# Fitting a helical minibinder to a Caloramator PAS domain

The target comes from a PAS domain S-box protein of an unclassified Caloramator. The binding site covers its N-terminal helix, the strands alongside and several nearby loops.

Target sequence: MIANMVLEKIIDKMQNAFAYHKVVYDDKNKPIDYEFIYVNNAFEELTGLKKQEVIGEKVTKIIPNIKESSLNWIEYYSKIAENESEGHIEQYFDIWDRWYKIDVFSPEKGYFATLFYDITDMKKQQNR

Starting binder, 92 residues: SEIEEDIEALEELIEFLEKNFPDQPAGKELVKLLKKVIKIFEEEEEDDEDEEDEEELEELLLEIIKILVTNFPDQSSLIKIFIRIYLRNFPN

This is the structural model for those sequences.
């Protein structure tokens, strides 16, 4: 498993925030949450959330008002994970008054990874 | 197929690198590594793969990602492509 440790070090050095997740399902196989499996250093810097606080936890615990967002993030990501597909979205989070660019992909059914960063300043320049 | 789509994407990336970074040593090294990955994928489609090819593929993908992070840190979409390919072929 040395190769996985090498990938982890590479991901920790990159500039984009990275997070890797597992979809959580209820008894009827409905996606209801997702769990943080791994996050990199840029994720901590961008979000202010620490690795030791998020790893192994569910997003609804970490961000309790995530379901109040304008986009149903759990539904969006779970569809990508279920279909092993990809997505790219630029989305305004009205709760935080910020714009994020999010690249998402699923390397394995039931799992997904995100690359994201804050583009709010770029959006203000474009909308002038 | 998924393998054919990956080969086409890698060929497009080689063209991109040769057009935009023809004299950059890191870009030249990427092109060499990408051609090796393409050959392995072509052998997989022909069912001519073996255990040594899988070990070589993993090493090639990690080296490609390392070069991208070190020399092309502003190319996050490229980094995403190879992390996706790596995780698809070598899941934890």
């Amino acid at each position: 498993m040395i190769a996985n440790m090498v990938l982890e070090k590479i991901i920790d050095k990159m500039q984009n925030a990275f997070a890797y997740h597992k979809v959580v399902y209820d008894d009827k196989n409905k996606p209801i949450d997702y769990e943080f499996i791994y996050v990199n250093n840029a994720f901590e810097e961008l979000t202010g959330l620490k690795k030791q606080e998020v790893i192994g936890e569910k997003v609804t615990k970490i961000i309790p008002n995530i379901k109040e967002s304008s986009l149903n993030w759990i539904e969006y990501y779970s569809k990508i994970a279920e279909n092993e597909s990809e997505g790219h979205i630029e989305q305004y989070f009205d709760i935080w008054d910020r714009w994020y660019k999010i690249d998402v992909f699923s390397p394995e059914k039931g799992y997904f990874a995100t690359l994201f960063y804050d583009i709010t300043d770029m959006k203000k320049q474009q909308n002038r | 197929s998924e393998i054919e789509e990956d080969i086409e994407a890698l060929e497009e990336l080689i063209e991109f690198l040769e057009k935009n970074f023809p004299d950059q040593p890191a870009g030249k090294e990427l092109v060499k590594l990408l051609k090796k990955v393409i050959k392995i994928f072509e052998e997989e489609e022909e069912d001519d793969e073996d255990e040594e090819d899988e070990e070589e593929l993993e090493e090639l993908l990690l080296e490609i990602i390392k070069i991208l992070v070190t020399n092309f840190p502003d190319q996050s979409s490229l980094i995403k492509i190879f992390i996706r390919i790596y995780l698809r072929n070598f899941p934890n």

The binder meets this site mainly through its helices 3 and 4. Every structure and binding verdict here is computed, not measured. Each variant is built on the best design so far and compared with it.

## Around the target's first helix

The first variant is E58Q/K66E. Binder E58 has no steady contact, while K66 grazes target I10. The pair is expected to enhance affinity greatly, and both swaps stay. Q58 brushes target N4, and E66 rests on I10. Later models show E66 forming a salt bridge with target K13, so replacing a like charge may help, though neither swap is tested alone.

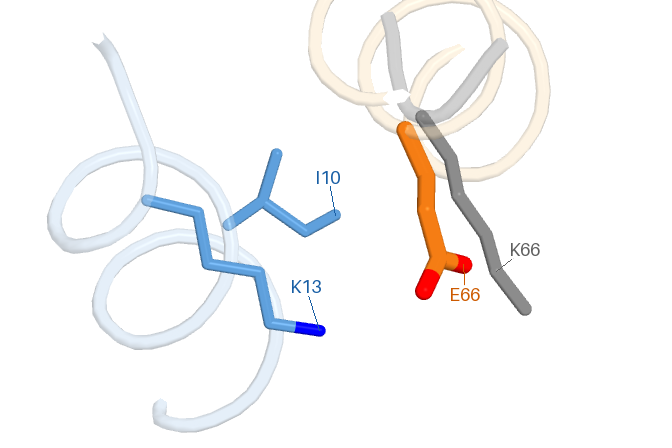
K66E beside target I10 and K13, with the old side chain gray, the new one orange and target residues blue, as in all close-ups. Only one of the repeated predictions is pictured each time, with dashes for its possible hydrogen bonds; the description keeps to bonds found in a majority of the models.

I79Q replaces an isoleucine that now lies against target M14. It ranks better and is carried forward. Glutamine only skims M14, but binder I65 gains contact with target L7. The helices may settle differently, although the contacts offer no clear explanation.

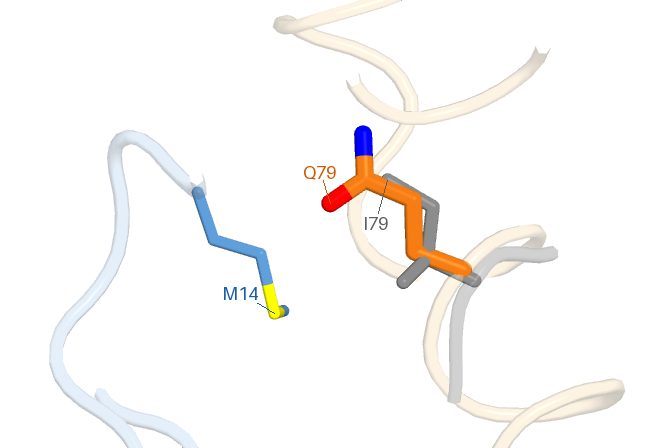
I79Q next to target M14.

Binder I83 nestles among target I11, M14 and F18. Swapping it for its isomer, I83L, is predicted to be harmless but no improvement, so isoleucine stays. Leucine reaches the same three residues, suggesting that this greasy patch accepts either shape.

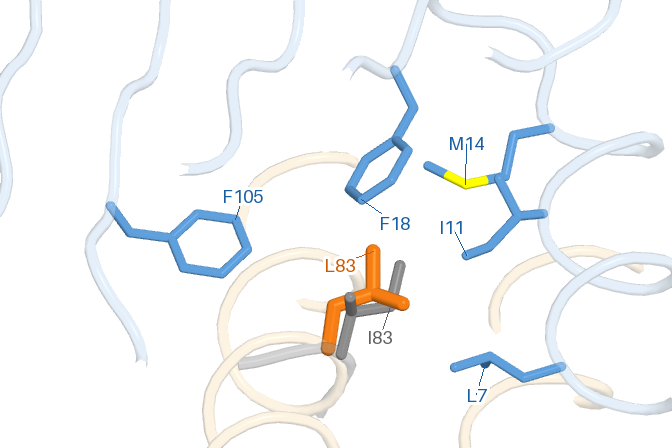
I83L among target L7, I11, M14, F18 and F105.

E66L/Q79F makes two polar positions hydrophobic: E66, which touches target I10 and pairs with K13, and Q79, at the edge of M14. The result is a far poorer predicted binder. L66 keeps both neighbours but cannot form the salt bridge. F79 reaches target M14, F18 and L115, while binder I83 loses M14 and F18. The missing charge, crowding by the ring, or both could be responsible.

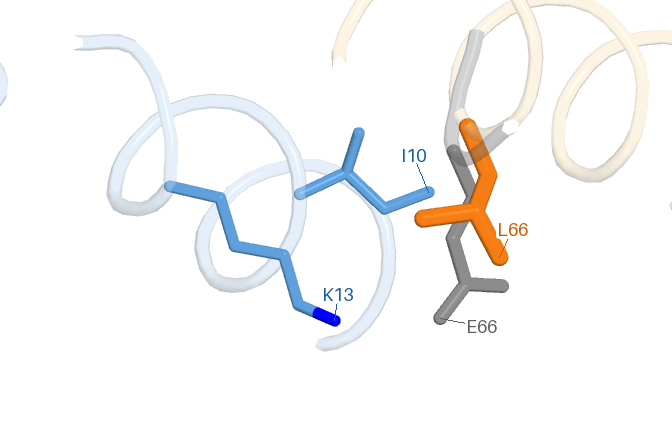
E66L beside target I10 and K13.

## Along binder helices 3 and 4

In Y86F/N92D, binder Y86 starts out lying on target L7 and hydrogen bonding to N4, while N92 touches target A3. This variant ranks worse. F86 keeps L7 but lacks the hydroxyl for the hydrogen bond, and D92 finds no steady partner. Either loss might matter.

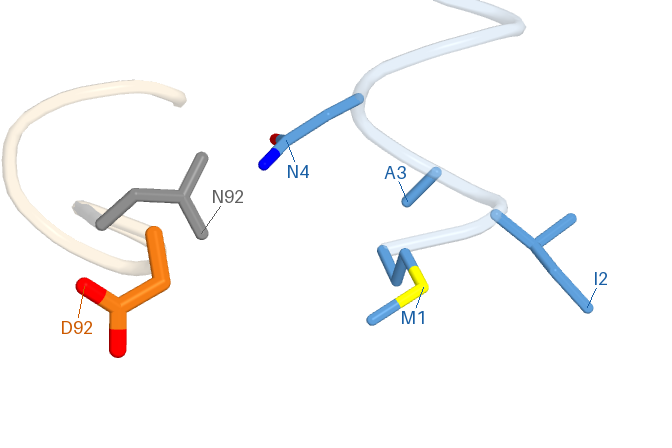
N92D near target M1, I2, A3 and N4.

Q58L/L87V alters a glutamine that brushes target N4 and a leucine seated on target Y20 and P107. It is far inferior by the score. The complex cannot be modelled with confidence, so there are no reliable contacts to interpret. Valine is shorter and less comfortable in a helix than leucine, but Q58L could equally be the cause.

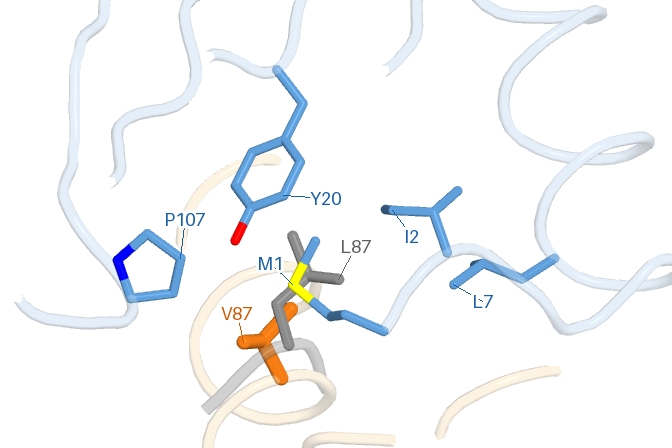
L87V with target L7, Y20 and P107.

Next comes L62R/K80G. Binder L62 covers target V6 and L7; K80 lies across target F105 and forms salt bridges with E86 and D103. Together the swaps are expected to reduce affinity. R62 touches V6 and I10 but misses L7, and binder Y86 loses its bond to target N4. Glycine gives up both salt bridges and may also loosen helix 4, so each swap has a plausible cost.

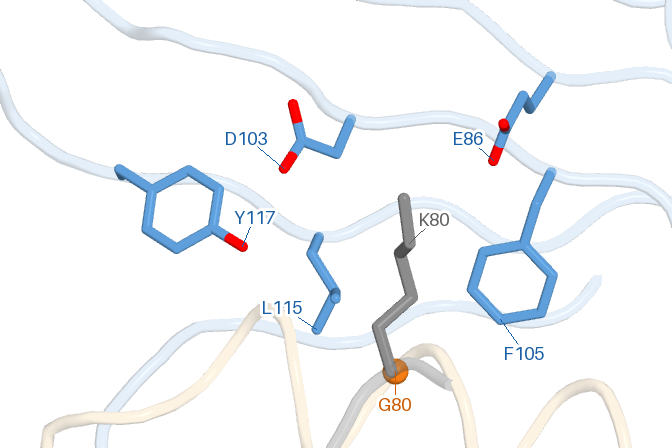
K80G facing target E86, D103, F105, L115 and Y117.

D74E/R88Y changes two peripheral residues, which only graze target Q15 and P107, respectively. The ranking hardly moves, and neither swap is kept. The replacements make similarly faint contacts, so the added bulk seems to find little to hold.

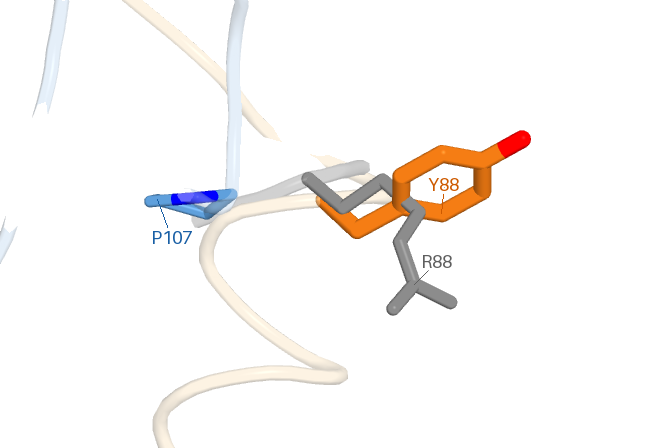
R88Y near target P107.

E2Q/L62M combines a position that has no steady target contact with the leucine on target V6 and L7. It is predicted to be harmful. Q2 remains uninvolved, while M62 touches target A3 and V6 instead of L7, and binder Y86 again loses its hydrogen bond. Position 62 is the likelier cause, which hints that hydrophobicity alone is not enough there.

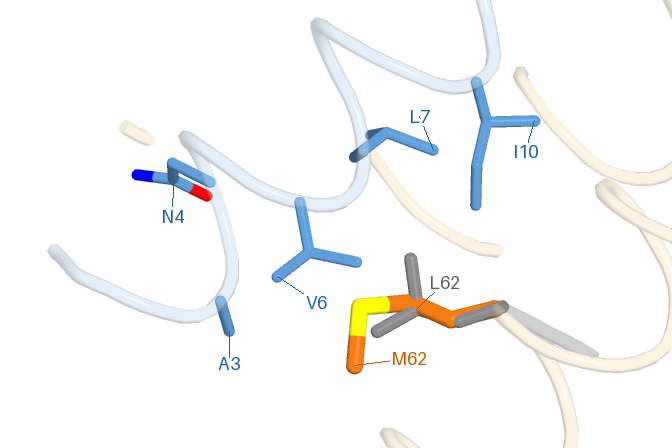
L62M along target A3, N4, V6, L7 and I10.

E66D/L87I shortens the acid on target I10 and K13 and reshapes the leucine on target Y20 and P107. Predicted affinity is about the same, so the best design so far stands. Both replacements preserve those contacts, including the salt bridge, and binder T70 adds a hydrogen bond to K13. These positions apparently tolerate close chemical relatives.

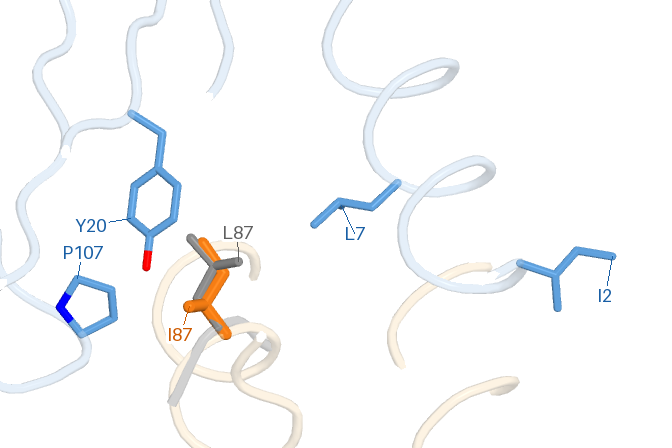
L87I with target L7, Y20 and P107.

L62A, on its own, trims the side chain covering target V6 and L7 to a methyl group. It ranks worse. Alanine just brushes target V6 and I10 and does not reach L7. With no second swap involved, this is the clearest evidence that leucine's packing contributes.

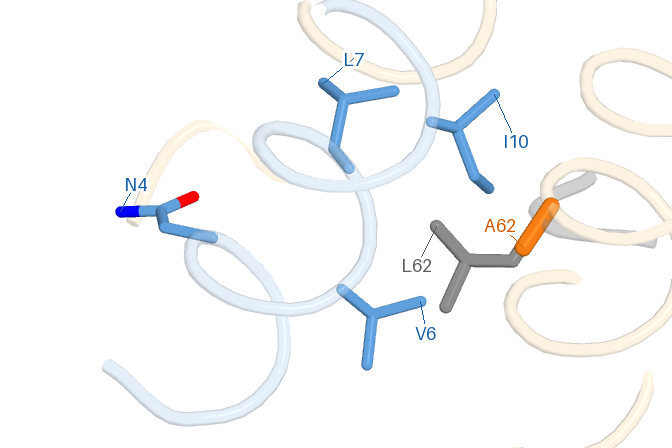
L62A opposite target N4, V6, L7 and I10.

L62K/R84Y changes that same leucine along with binder R84, which lies on target F105 and P107, pairs with E86 and hydrogen bonds to the backbone of E84. This is a poorer predicted binder. K62 retains only target V6, and binder Y86 loses its bond to N4. Y84 keeps the packing but neither polar interaction. Losses on both helices probably contribute.

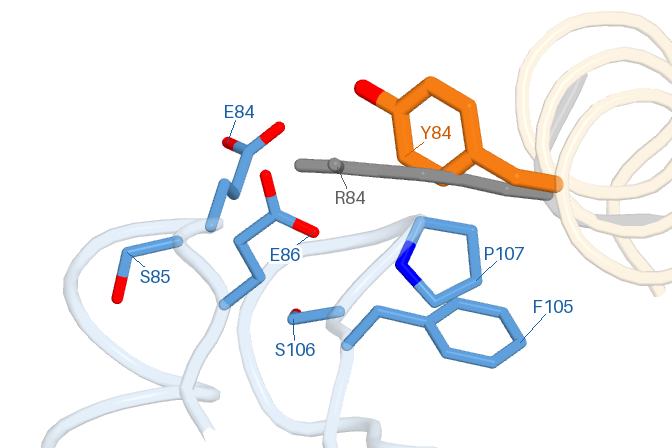
R84Y beside target E84, E86, F105 and P107.

## The binder's tail and neighbouring positions

S76A/P91Y replaces a serine that touches target Y117 and hydrogen bonds to N16, plus a tail proline that skims target E108. The variant is superior by the score and becomes the best design so far. A76 keeps only Y117. Y91 settles against target N4, L7, E8, Y20 and I37, hydrogen bonding to E8 and, through its backbone, to N4. Binder R88 gains target P107 and N92 bonds to E108, though Y86 lets go of N4. The tyrosine's broad footprint is the likely benefit, but it is not tested without S76A.

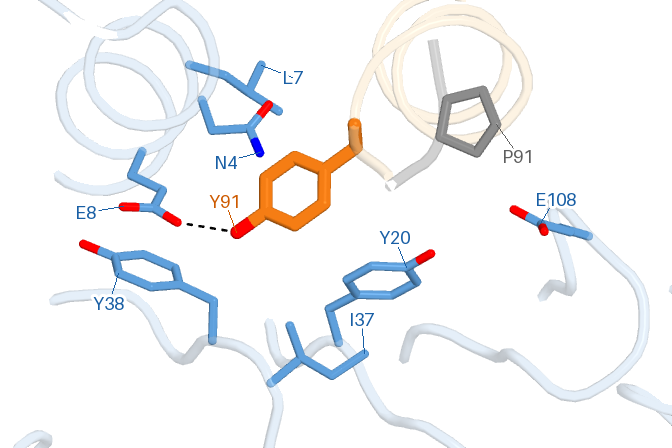
P91Y among target N4, L7, E8, Y20, I37 and E108.

I83V/Y86Q shrinks the isoleucine on target I11, M14 and F18 and removes the aromatic ring on target L7. The combination is expected to reduce affinity. V83 reaches only F18. Q86 still touches L7, but binder I65 no longer does, and the tail loses target I37 and E108. Thinner hydrophobic packing is a reasonable explanation.

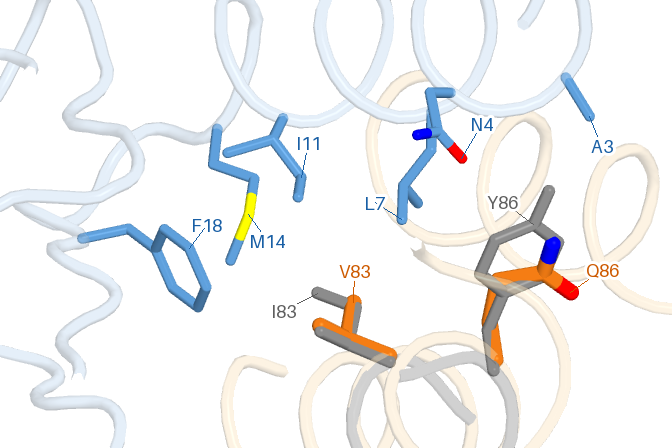
I83V/Y86Q facing target L7, I11, M14 and F18.

F90N replaces a phenylalanine at the end of helix 4 that makes only glancing contact with target N4. It is predicted to be very harmful. Although N90 hydrogen bonds to N4, the binder shifts: L62 and I65 leave target L7, and E66 leaves I10. New contacts with target I2, V6 and M14 evidently do not compensate. F90 may support the binder's own shape, a role that target contacts would not reveal.

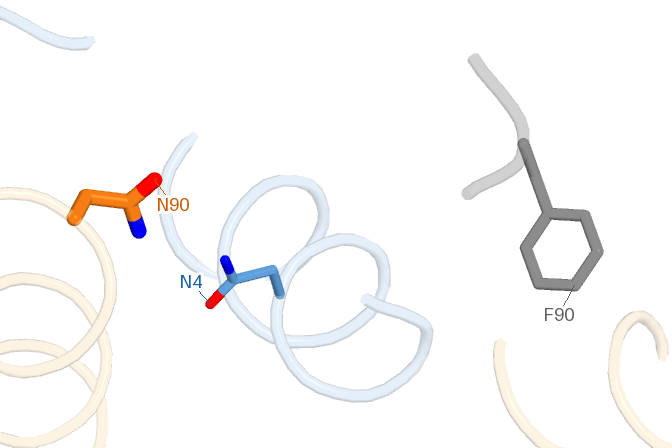
F90N near target N4, with the old binder laid onto the new pose.

E46K/T70D alters two residues with no steady hold on the target. It ranks about level and is not adopted. K46 remains out of contact, while D70 forms a salt bridge with target K13. A second acid may add little where binder E66 already serves that lysine.

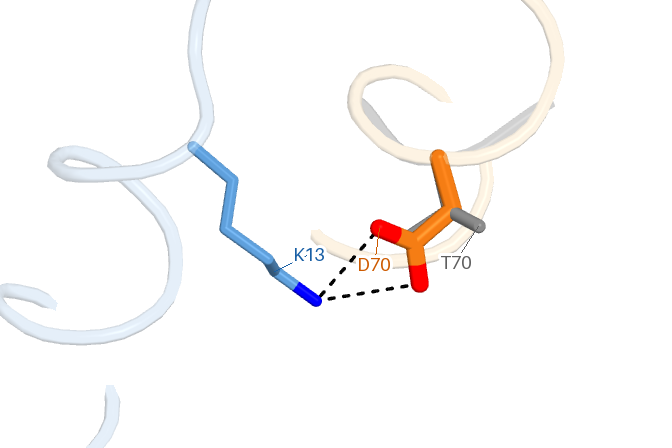
T70D beside target K13.

R84E/L87A reverses one charge and trims one hydrophobic side chain. Binder R84 pairs with target E86, bonds to the backbone of E84 and S106, and lies on F105 and P107; L87 covers target Y20 and P107. The variant is inferior by the score. E84 of the binder now sits close to the like-charged target E86, and A87 loses Y20. Binder K80 also loses its bridge to target D103, and the tail drops I37 and E108. Repulsion and reduced packing probably both play a part.

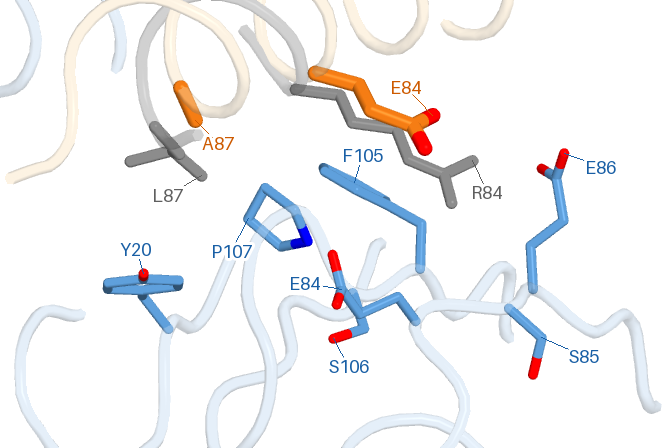
R84E/L87A facing target Y20, E84, E86, F105, S106 and P107.

## What this target wants

The best design overall carries E58Q/K66E/S76A/I79Q/P91Y. It ranks far better than the start, and its interface is predicted with confidence.

Final sequence: SEIEEDIEALEELIEFLEKNFPDQPAGKELVKLLKKVIKIFEEEEEDDEDEEDEEELQELLLEIIEILVTNFPDQASLQKIFIRIYLRNFYN

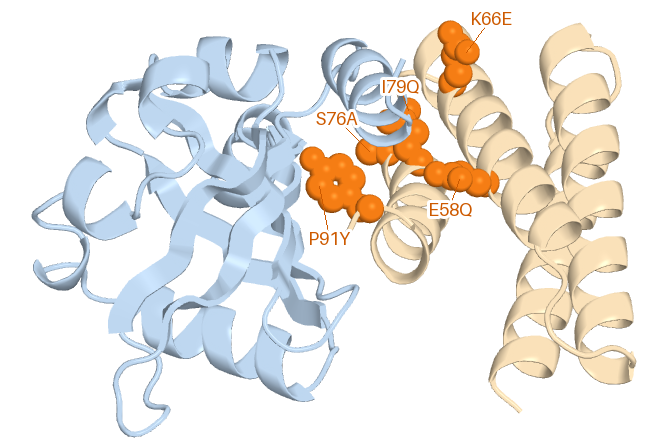
The whole final complex, with the target pale blue, the binder pale orange and side chains that differ from the start as orange spheres.

The predictions favor a well-fitted hydrophobic centre. Binder L62, I65 and Y86 gather around target L7, and V69 covers target I10 and M14. Leucine beats every alternative tried at binder position 62, while 83 and 87 appear to accept either leucine or isoleucine. In the tail, they favor Y91, which combines ring packing with hydrogen bonds between the target's first helix and its strands.

Around that centre, they favor complementary charges: an acid at binder position 66 for target K13, and binder K80 and R84 for the acidic patch of target E86 and D103. Glutamine is preferred to isoleucine at binder position 79, and F90 is worth keeping despite its scant target contact.

The models argue against shrinking the central side chains, removing or reversing those paired charges, and making binder positions 66 and 79 greasy together, though much of this evidence comes from double swaps. Extra bulk or charge at the rim brings no predicted gain in the variants at binder positions 70, 74 and 88.